# Designing a minibinder for a winged helix-turn-helix regulator

The site on this target, a winged helix-turn-helix transcriptional regulator from a Chloroflexota bacterium, mixes several arginines with aromatic rings and a few acidic groups. The problem for the 93-residue minibinder is to cover the nonpolar surface without stranding charges that would otherwise be comfortable in water. All structures and binding effects here are computed rather than measured, and they may be mistaken.

Target sequence: MDEVVRAGDLEIDLGRRLVRRRGEVIPLSRTEWLLLQYLAANAGKVMGTAEVLRAVWGPEYEDDIQHLRVWISRLRRKLAAGQGESPGVIKTMQGVGYMLDAEAPAGDR

Starting binder, the first lead: SPPPPGTAAGRAQERENEDLLDNVQHFIEELERQRQMAAQGQELPEEEEPLTVESVRGHRAFRRARRLFRRRRLSRRLARRFRRLLRRLRALQ

The two are predicted to dock like this:
């Protein structure tokens, strides 16, 4: 039983290792997927820069803040593709790290 | 010294080196995109890190890939790939 994380108009299917927008798969590279998966598995929690770098690229990258910034920027663009500049689902917590801002499941309003 | 090709260690080393070149390629692609934005009169979003040829060359992934290339530690296939990446970066000078 694999969980689907919902953020904005995205459905992140951790079990099938896919992300969809309105039912359409957004193609991600292996590294982009690993980065998204890590944030989605920890949705709502601020993941520290060193922690993310270690998880996705290994300990030799843990102090390479610029590396993560470039990859986060690339991932944000793919997830937001052509949607105008609505707020992105990946939030920067300045000086700390990044968080996937997941919405609560649809339920009683 | 590199592990023999065709062994499990050799295949693991080849995958590791390929991942390294993927990182290098990614940085070059981001620099290419930023140059295209500048040519179209577009500004970088505030959260994007500006890249230069120097910053890509100074990045640890690039420096490590270049070291392996100069010491002939990359497979023939990956050496050809790195040479193409170098040409792309040089075109951005």
């Amino acid at each position: 039983m694999d969980e689907v994380v919902r953020a904005g108009d995205l459905e992140i299917d951790l079990g099938r290792r896919l992300v969809r927008r309105r039912g359409e798969v957004i193609p991600l590279s292996r590294t982009e997927w690993l980065l998204l998966q890590y944030l989605a598995a920890n949705a709502g929690k601020v993941m520290g820069t060193a922690e993310v770098l270690r998880a996705v690229w290994g300990p030799e990258y843990e102090d390479d803040i610029q590396h993560l910034r470039v990859w986060i920027s690339r991932l944000r663009r793919k997830l937001a593709a052509g949607q105008g500049e609505s707020p992105g689902v990946i939030k920067t917590m300045q000086g700390v790290g990044y968080m996937l801002d997941a919405e609560a499941p649809a339920g009683d309003r | 010294s590199p592990p023999p090709p065709g062994t499990a260690a050799g295949r693991a080393q080849e995958r590791e080196n390929e991942d390294l070149l993927d990182n290098v390629q990614h940085f070059i692609e981001e620099l290419e995109r930023q140059r295209q934005m500048a040519a179209q009169g577009q500004e970088l979003p505030e959260e994007e890190e500006p890249l230069t040829v120097e910053s890509v060359r100074g990045h640890r992934a690039f420096r490590r890939a270049r070291r392996l290339f100069r010491r002939r530690r990359l497979s023939r296939r990956l050496a050809r790939r790195f040479r193409r990446l170098l040409r792309r970066l040089r075109a951005l000078q």

1. The predicted affinity conferred by L51T trails that of the current lead. A binder loop leucine becomes smaller and more polar, but neither design settles into a reliable position on the target, so contacts cannot explain the loss.

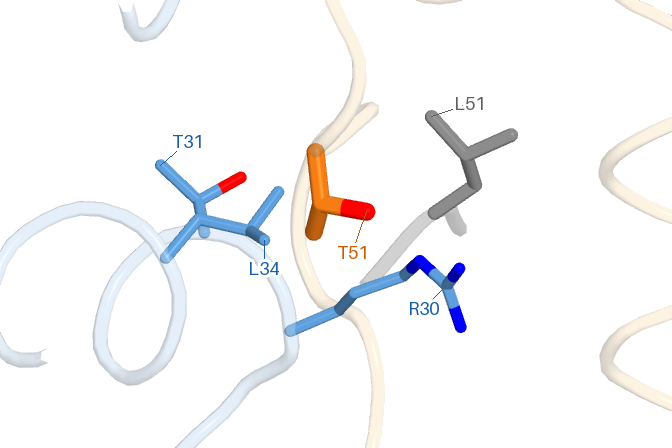
L51T near target R30, T31 and L34, with the old binder laid onto the new pose, the old side chain gray, the new one orange and target residues blue. Throughout, dashed lines are the polar contacts of just the one model drawn; the description keeps to bonds found in a majority of the models.

2. For the D19N/E47Y mutant, predicted affinity falls relative to the current lead. The binder loses two negative charges, one in helix 1 and one in a loop. Its placement remains uncertain, and the two effects cannot be separated.

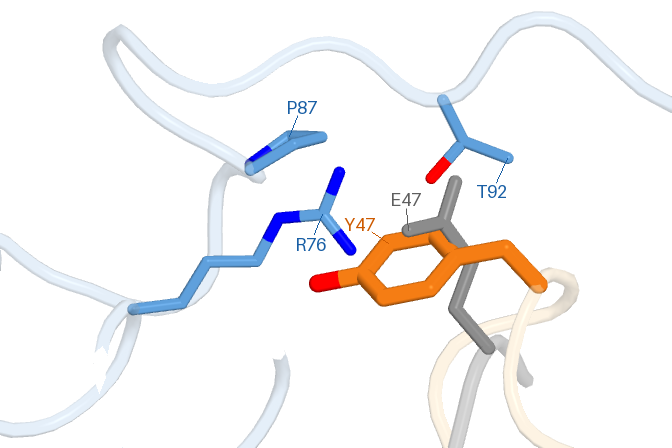
E47Y with target R76, P87 and T92.

3. In the model, E29A with E49R renders the binder less sticky toward the target. One replacement removes an acid from helix 1 and the other reverses a loop charge, with no dependable complex to interpret.

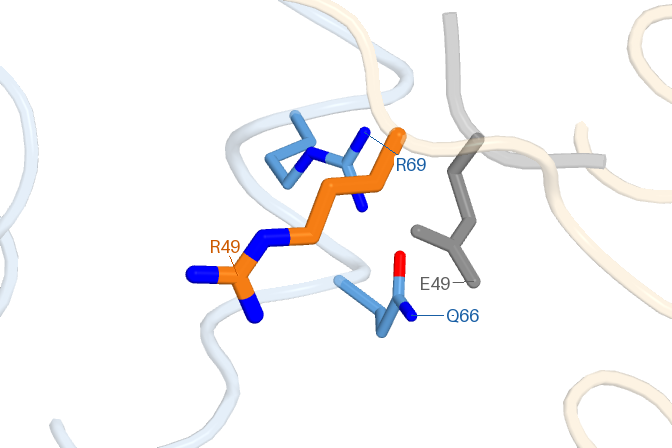
E49R with target Q66 and R69.

4. E48I is predicted to make a worse binder. A loop carboxylate gives way to a branched hydrocarbon, but what either would touch is unresolved.

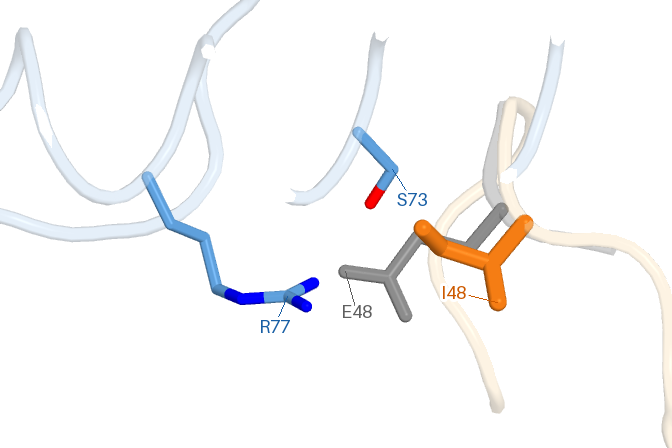
E48I with target S73 and R77.

5. It seems from the prediction that the E30F/R33K mutant binds less strongly than the current lead. Helix 1 trades an acid for an aromatic ring and one basic residue for another, and still finds no clear seat on the target.

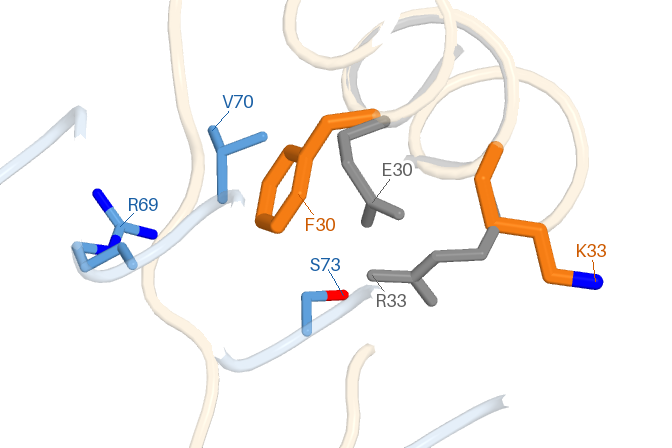
E30F and R33K near target R69, V70 and S73, with the old binder superposed.

6. The computed affinity conferred by E30D with E47K trails that of the current lead. A helix 1 acid shortens and a loop charge turns positive. The geometry is too uncertain to implicate either.

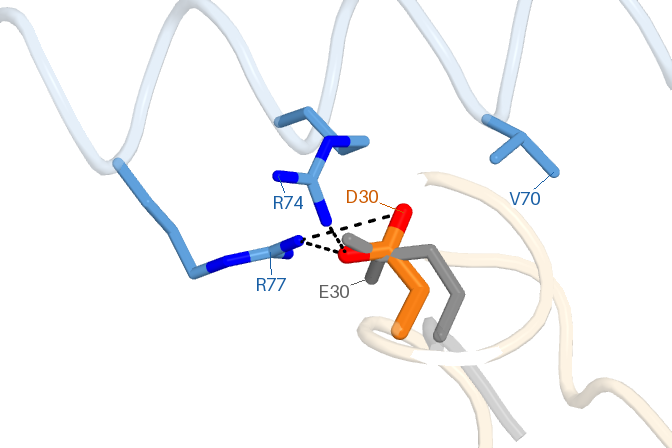
E30D with target V70, R74 and R77.

7. For R33K alone, predicted affinity falls. Lysine keeps the positive charge in helix 1, so arginine's reach or hydrogen bonding may matter, although there are no trustworthy contacts to support this.

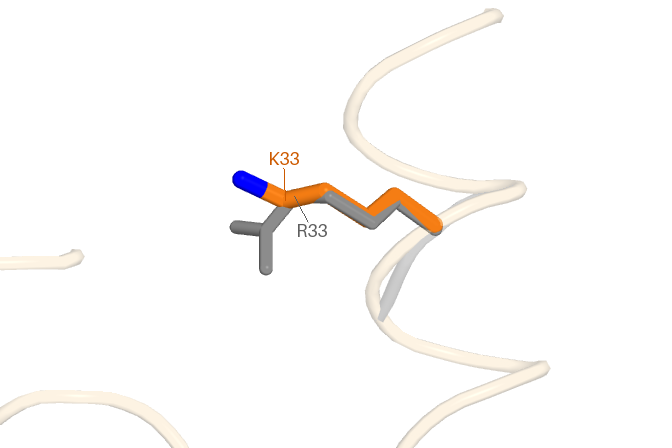
R33K with the old binder superposed and no target residue near enough to draw.

8. D19Q with H26Y renders the modelled binder less sticky. Helix 1 loses a charge and gains a larger ring, while the binding mode stays undefined.

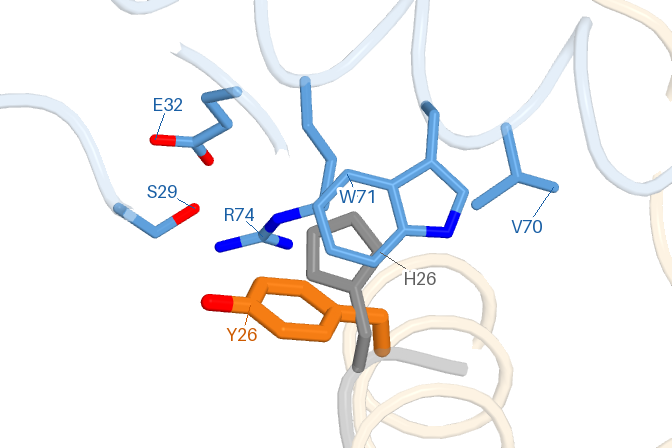
H26Y with target V70, W71 and R74.

9. D19E probably makes a worse binder, by the prediction. This helix 1 acid grows by just one methylene, and without a settled complex the cause is unclear.

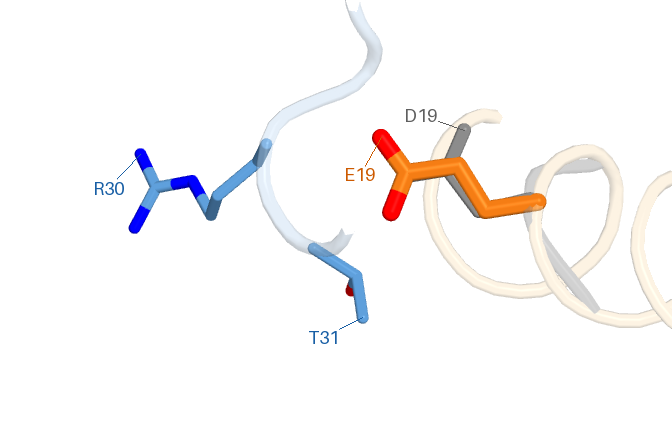
D19E near target R30 and T31, with the old binder superposed.

10. The E48K mutant appears in the calculation to bind less strongly than the current lead, still the starting design. Both replacements of this loop glutamate now fare worse, which suggests that the acid is useful, though neither yields interpretable contacts.

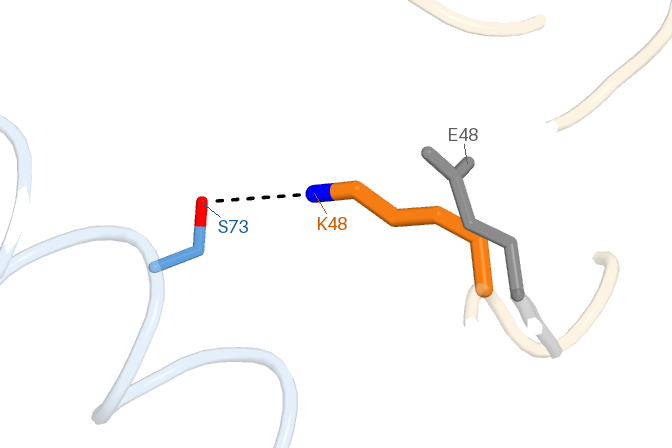
E48K near target S73, with the old binder superposed.

11. The predicted affinity conferred by R15Q with D22E exceeds that of the current lead, and a well-defined complex appears. In binder helix 1, E22 hydrogen bonds to target S29 and T31 and rests against W71, while binder Q15 only grazes target R30. The longer acid may reach the two hydroxyls more easily, and removing the arginine may ease repulsion from target R30. Neither replacement is tested alone, and both are carried forward.

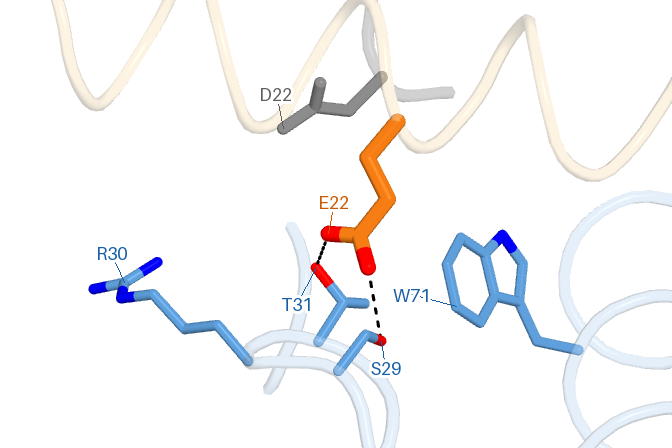
D22E with target S29, R30, T31 and W71.

12. For the F27V/H59F mutant, predicted affinity falls. In the current lead, F27 of helix 1 lies against target H67 and V70, while the binder's loop residue H59 hydrogen bonds to target D64 and touches both D64 and H67. The mutant no longer docks reliably. Valine offers less packing surface and phenylalanine cannot supply that hydrogen bond, so either or both could be responsible.

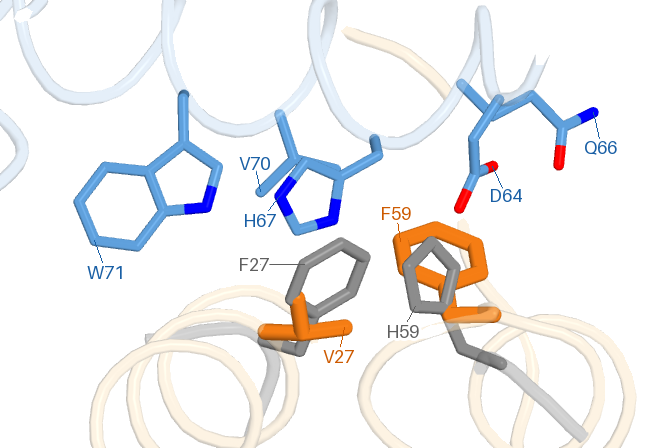
H59F and F27V with target D64, H67 and V70.

13. In the model, A61D renders the binder stickier, and it is kept. The alanine in binder helix 3 only brushes target Y61, whereas aspartate presses against that tyrosine and hydrogen bonds to it. A carboxylate is a good partner for a phenolic hydroxyl, which plausibly outweighs the lost contact between binder E22 and target W71.

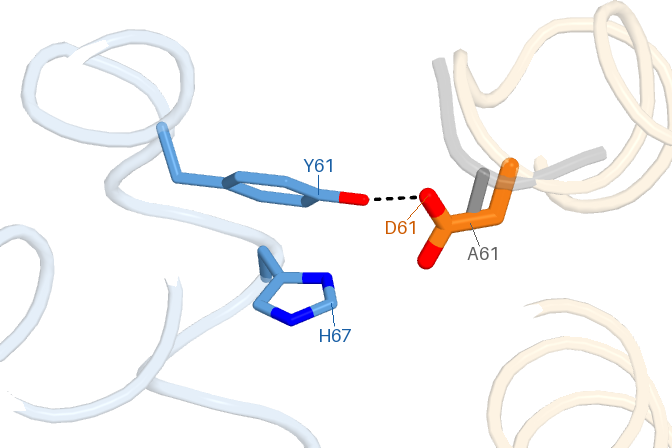
A61D with target Y61 and H67.

14. H26A is predicted to make a far better binder, and the mutant becomes the current lead. The helix 1 histidine sits against target W71 and R74 and hydrogen bonds to R74. Alanine gives up that bond but still touches both residues. Binder E22 regains its contact with target W71 and shows a hydrogen bond to T31, binder E47 comes to rest on target T92, and binder E48 loses a salt bridge to target R77. A reasonable inference is that the ring crowds two bulky target side chains, and a methyl group lets the helix seat better. Alanine's preference for helices may also help.

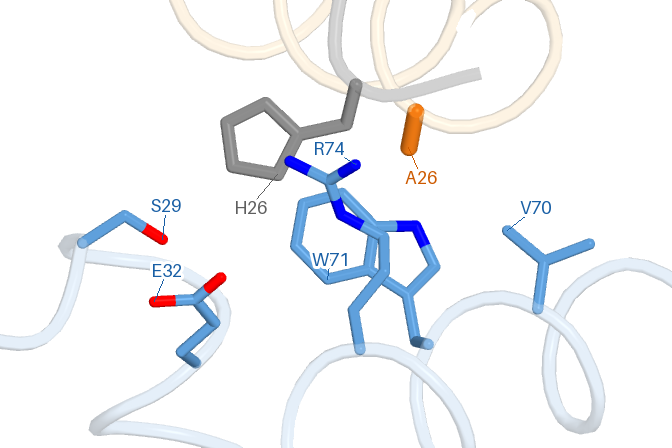
H26A with target V70, W71 and R74.

15. It seems from the prediction that the E49Q mutant binds about as strongly as the current lead, which stays. This loop residue keeps its backbone hydrogen bond to target Q66 but loses its salt bridge to R69. In possible compensation, binder E22 forms a salt bridge with target R74 and binder N23 hydrogen bonds to target W57, although other helix 1 contacts lapse, including the bond from E22 to target T31.

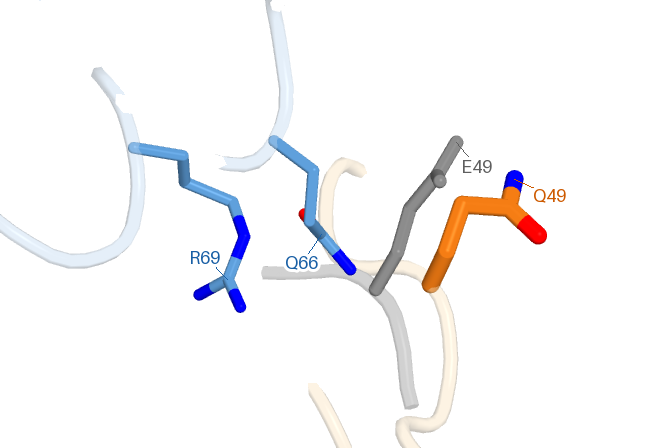
E49Q with target Q66 and R69.

16. The computed affinity conferred by E30D roughly equals that of the current lead, and the replacement is not kept. The helix 1 glutamate lies across target V70 and R74 and forms a salt bridge with R77. Aspartate retains the V70 contact and pairs with target R69 instead. Binder E22 again gains target R74 and loses T31, while binder R33 comes close to the like charge of target R69. With several arginines nearby, the acid can apparently change partners at little cost.

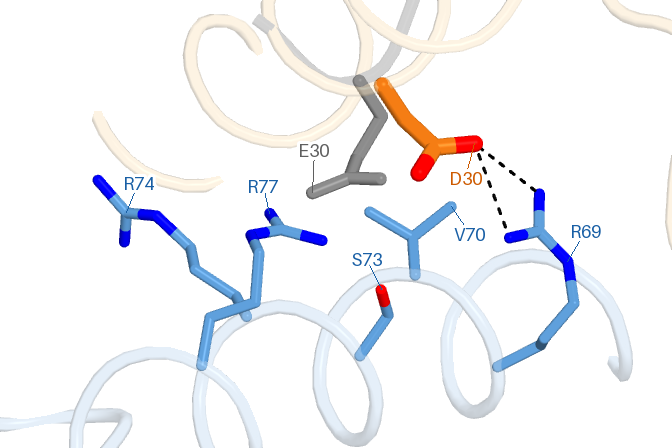
E30D with target R69, V70, R74 and R77.

17. For the L44I/E49Q mutant, predicted affinity stays about level, and the current lead is unchanged. Binder loop position 44 makes no lasting target contact with either side chain. Binder Q49 keeps the backbone bond to target Q66 and replaces the R69 salt bridge with a hydrogen bond, while binder R60 gains a salt bridge to target D64. The charge at position 49 again looks dispensable.

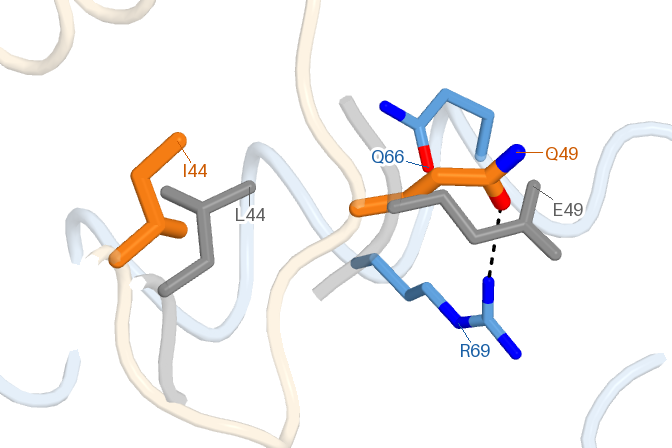
E49Q and L44I with target Q66 and R69.

18. E30L leaves the modelled binder about as sticky as the current lead and is not adopted. Leucine keeps the contact with target V70 but gives up the packing against R74 and the salt bridge to R77. Binder E22 exchanges its bonds to target S29 and T31 for a salt bridge with R74, binder N23 gains a hydrogen bond to target W71, and binder E48 loses one to target S73. Glutamate, aspartate and leucine all touch V70, so that contact may count for more than charge here.

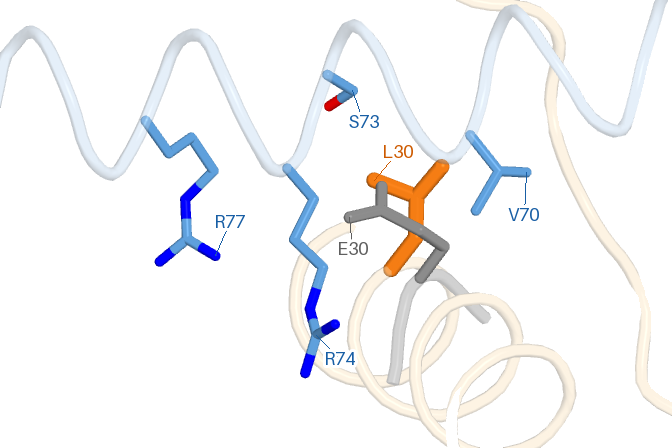
E30L with target V70, S73, R74 and R77.

The best design overall is mutant 14, which carries R15Q, D22E, H26A and A61D. It has a well-defined modelled interface and is predicted to bind far better than the start.

Final sequence: SPPPPGTAAGRAQEQENEDLLENVQAFIEELERQRQMAAQGQELPEEEEPLTVESVRGHRDFRRARRLFRRRRLSRRLARRFRRLLRRLRALQ

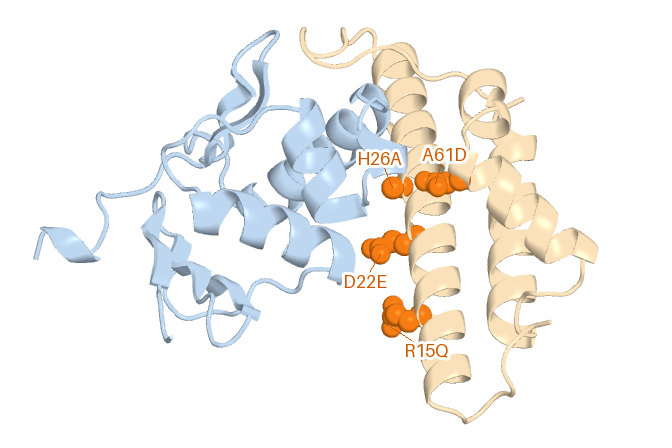
The final complex, with the target pale blue, the binder pale orange and side chains that differ from the start as orange spheres.

The predictions favor a binder that lays helix 1 across target H67, V70, W71 and R74. The clearest preference is for a small side chain, alanine, at binder position 26. Glutamate at 22, which reaches the target's S29 and T31 hydroxyls, is favored together with a neutral glutamine at 15. In helix 3, aspartate at 61 gives target Y61 a hydrogen-bonding partner. Binder F27 supplies aromatic packing and binder H59 a bond to target D64, and replacing the two together is disfavored.

Around this center, binder D19, E29, E30, E47 and E49 pair with target R30, R74, R77, R76 and R69, respectively. Not every pair appears necessary, since binder position 30 tolerates aspartate or leucine and position 49 tolerates glutamine. The predictions argue against bulk at binder position 26. More tentatively, because the evidence comes from poorly placed designs and partly from paired replacements, they favor keeping binder D19, R33, E48 and L51, and avoiding positive charge at loop positions 47 to 49, which face the target's arginines.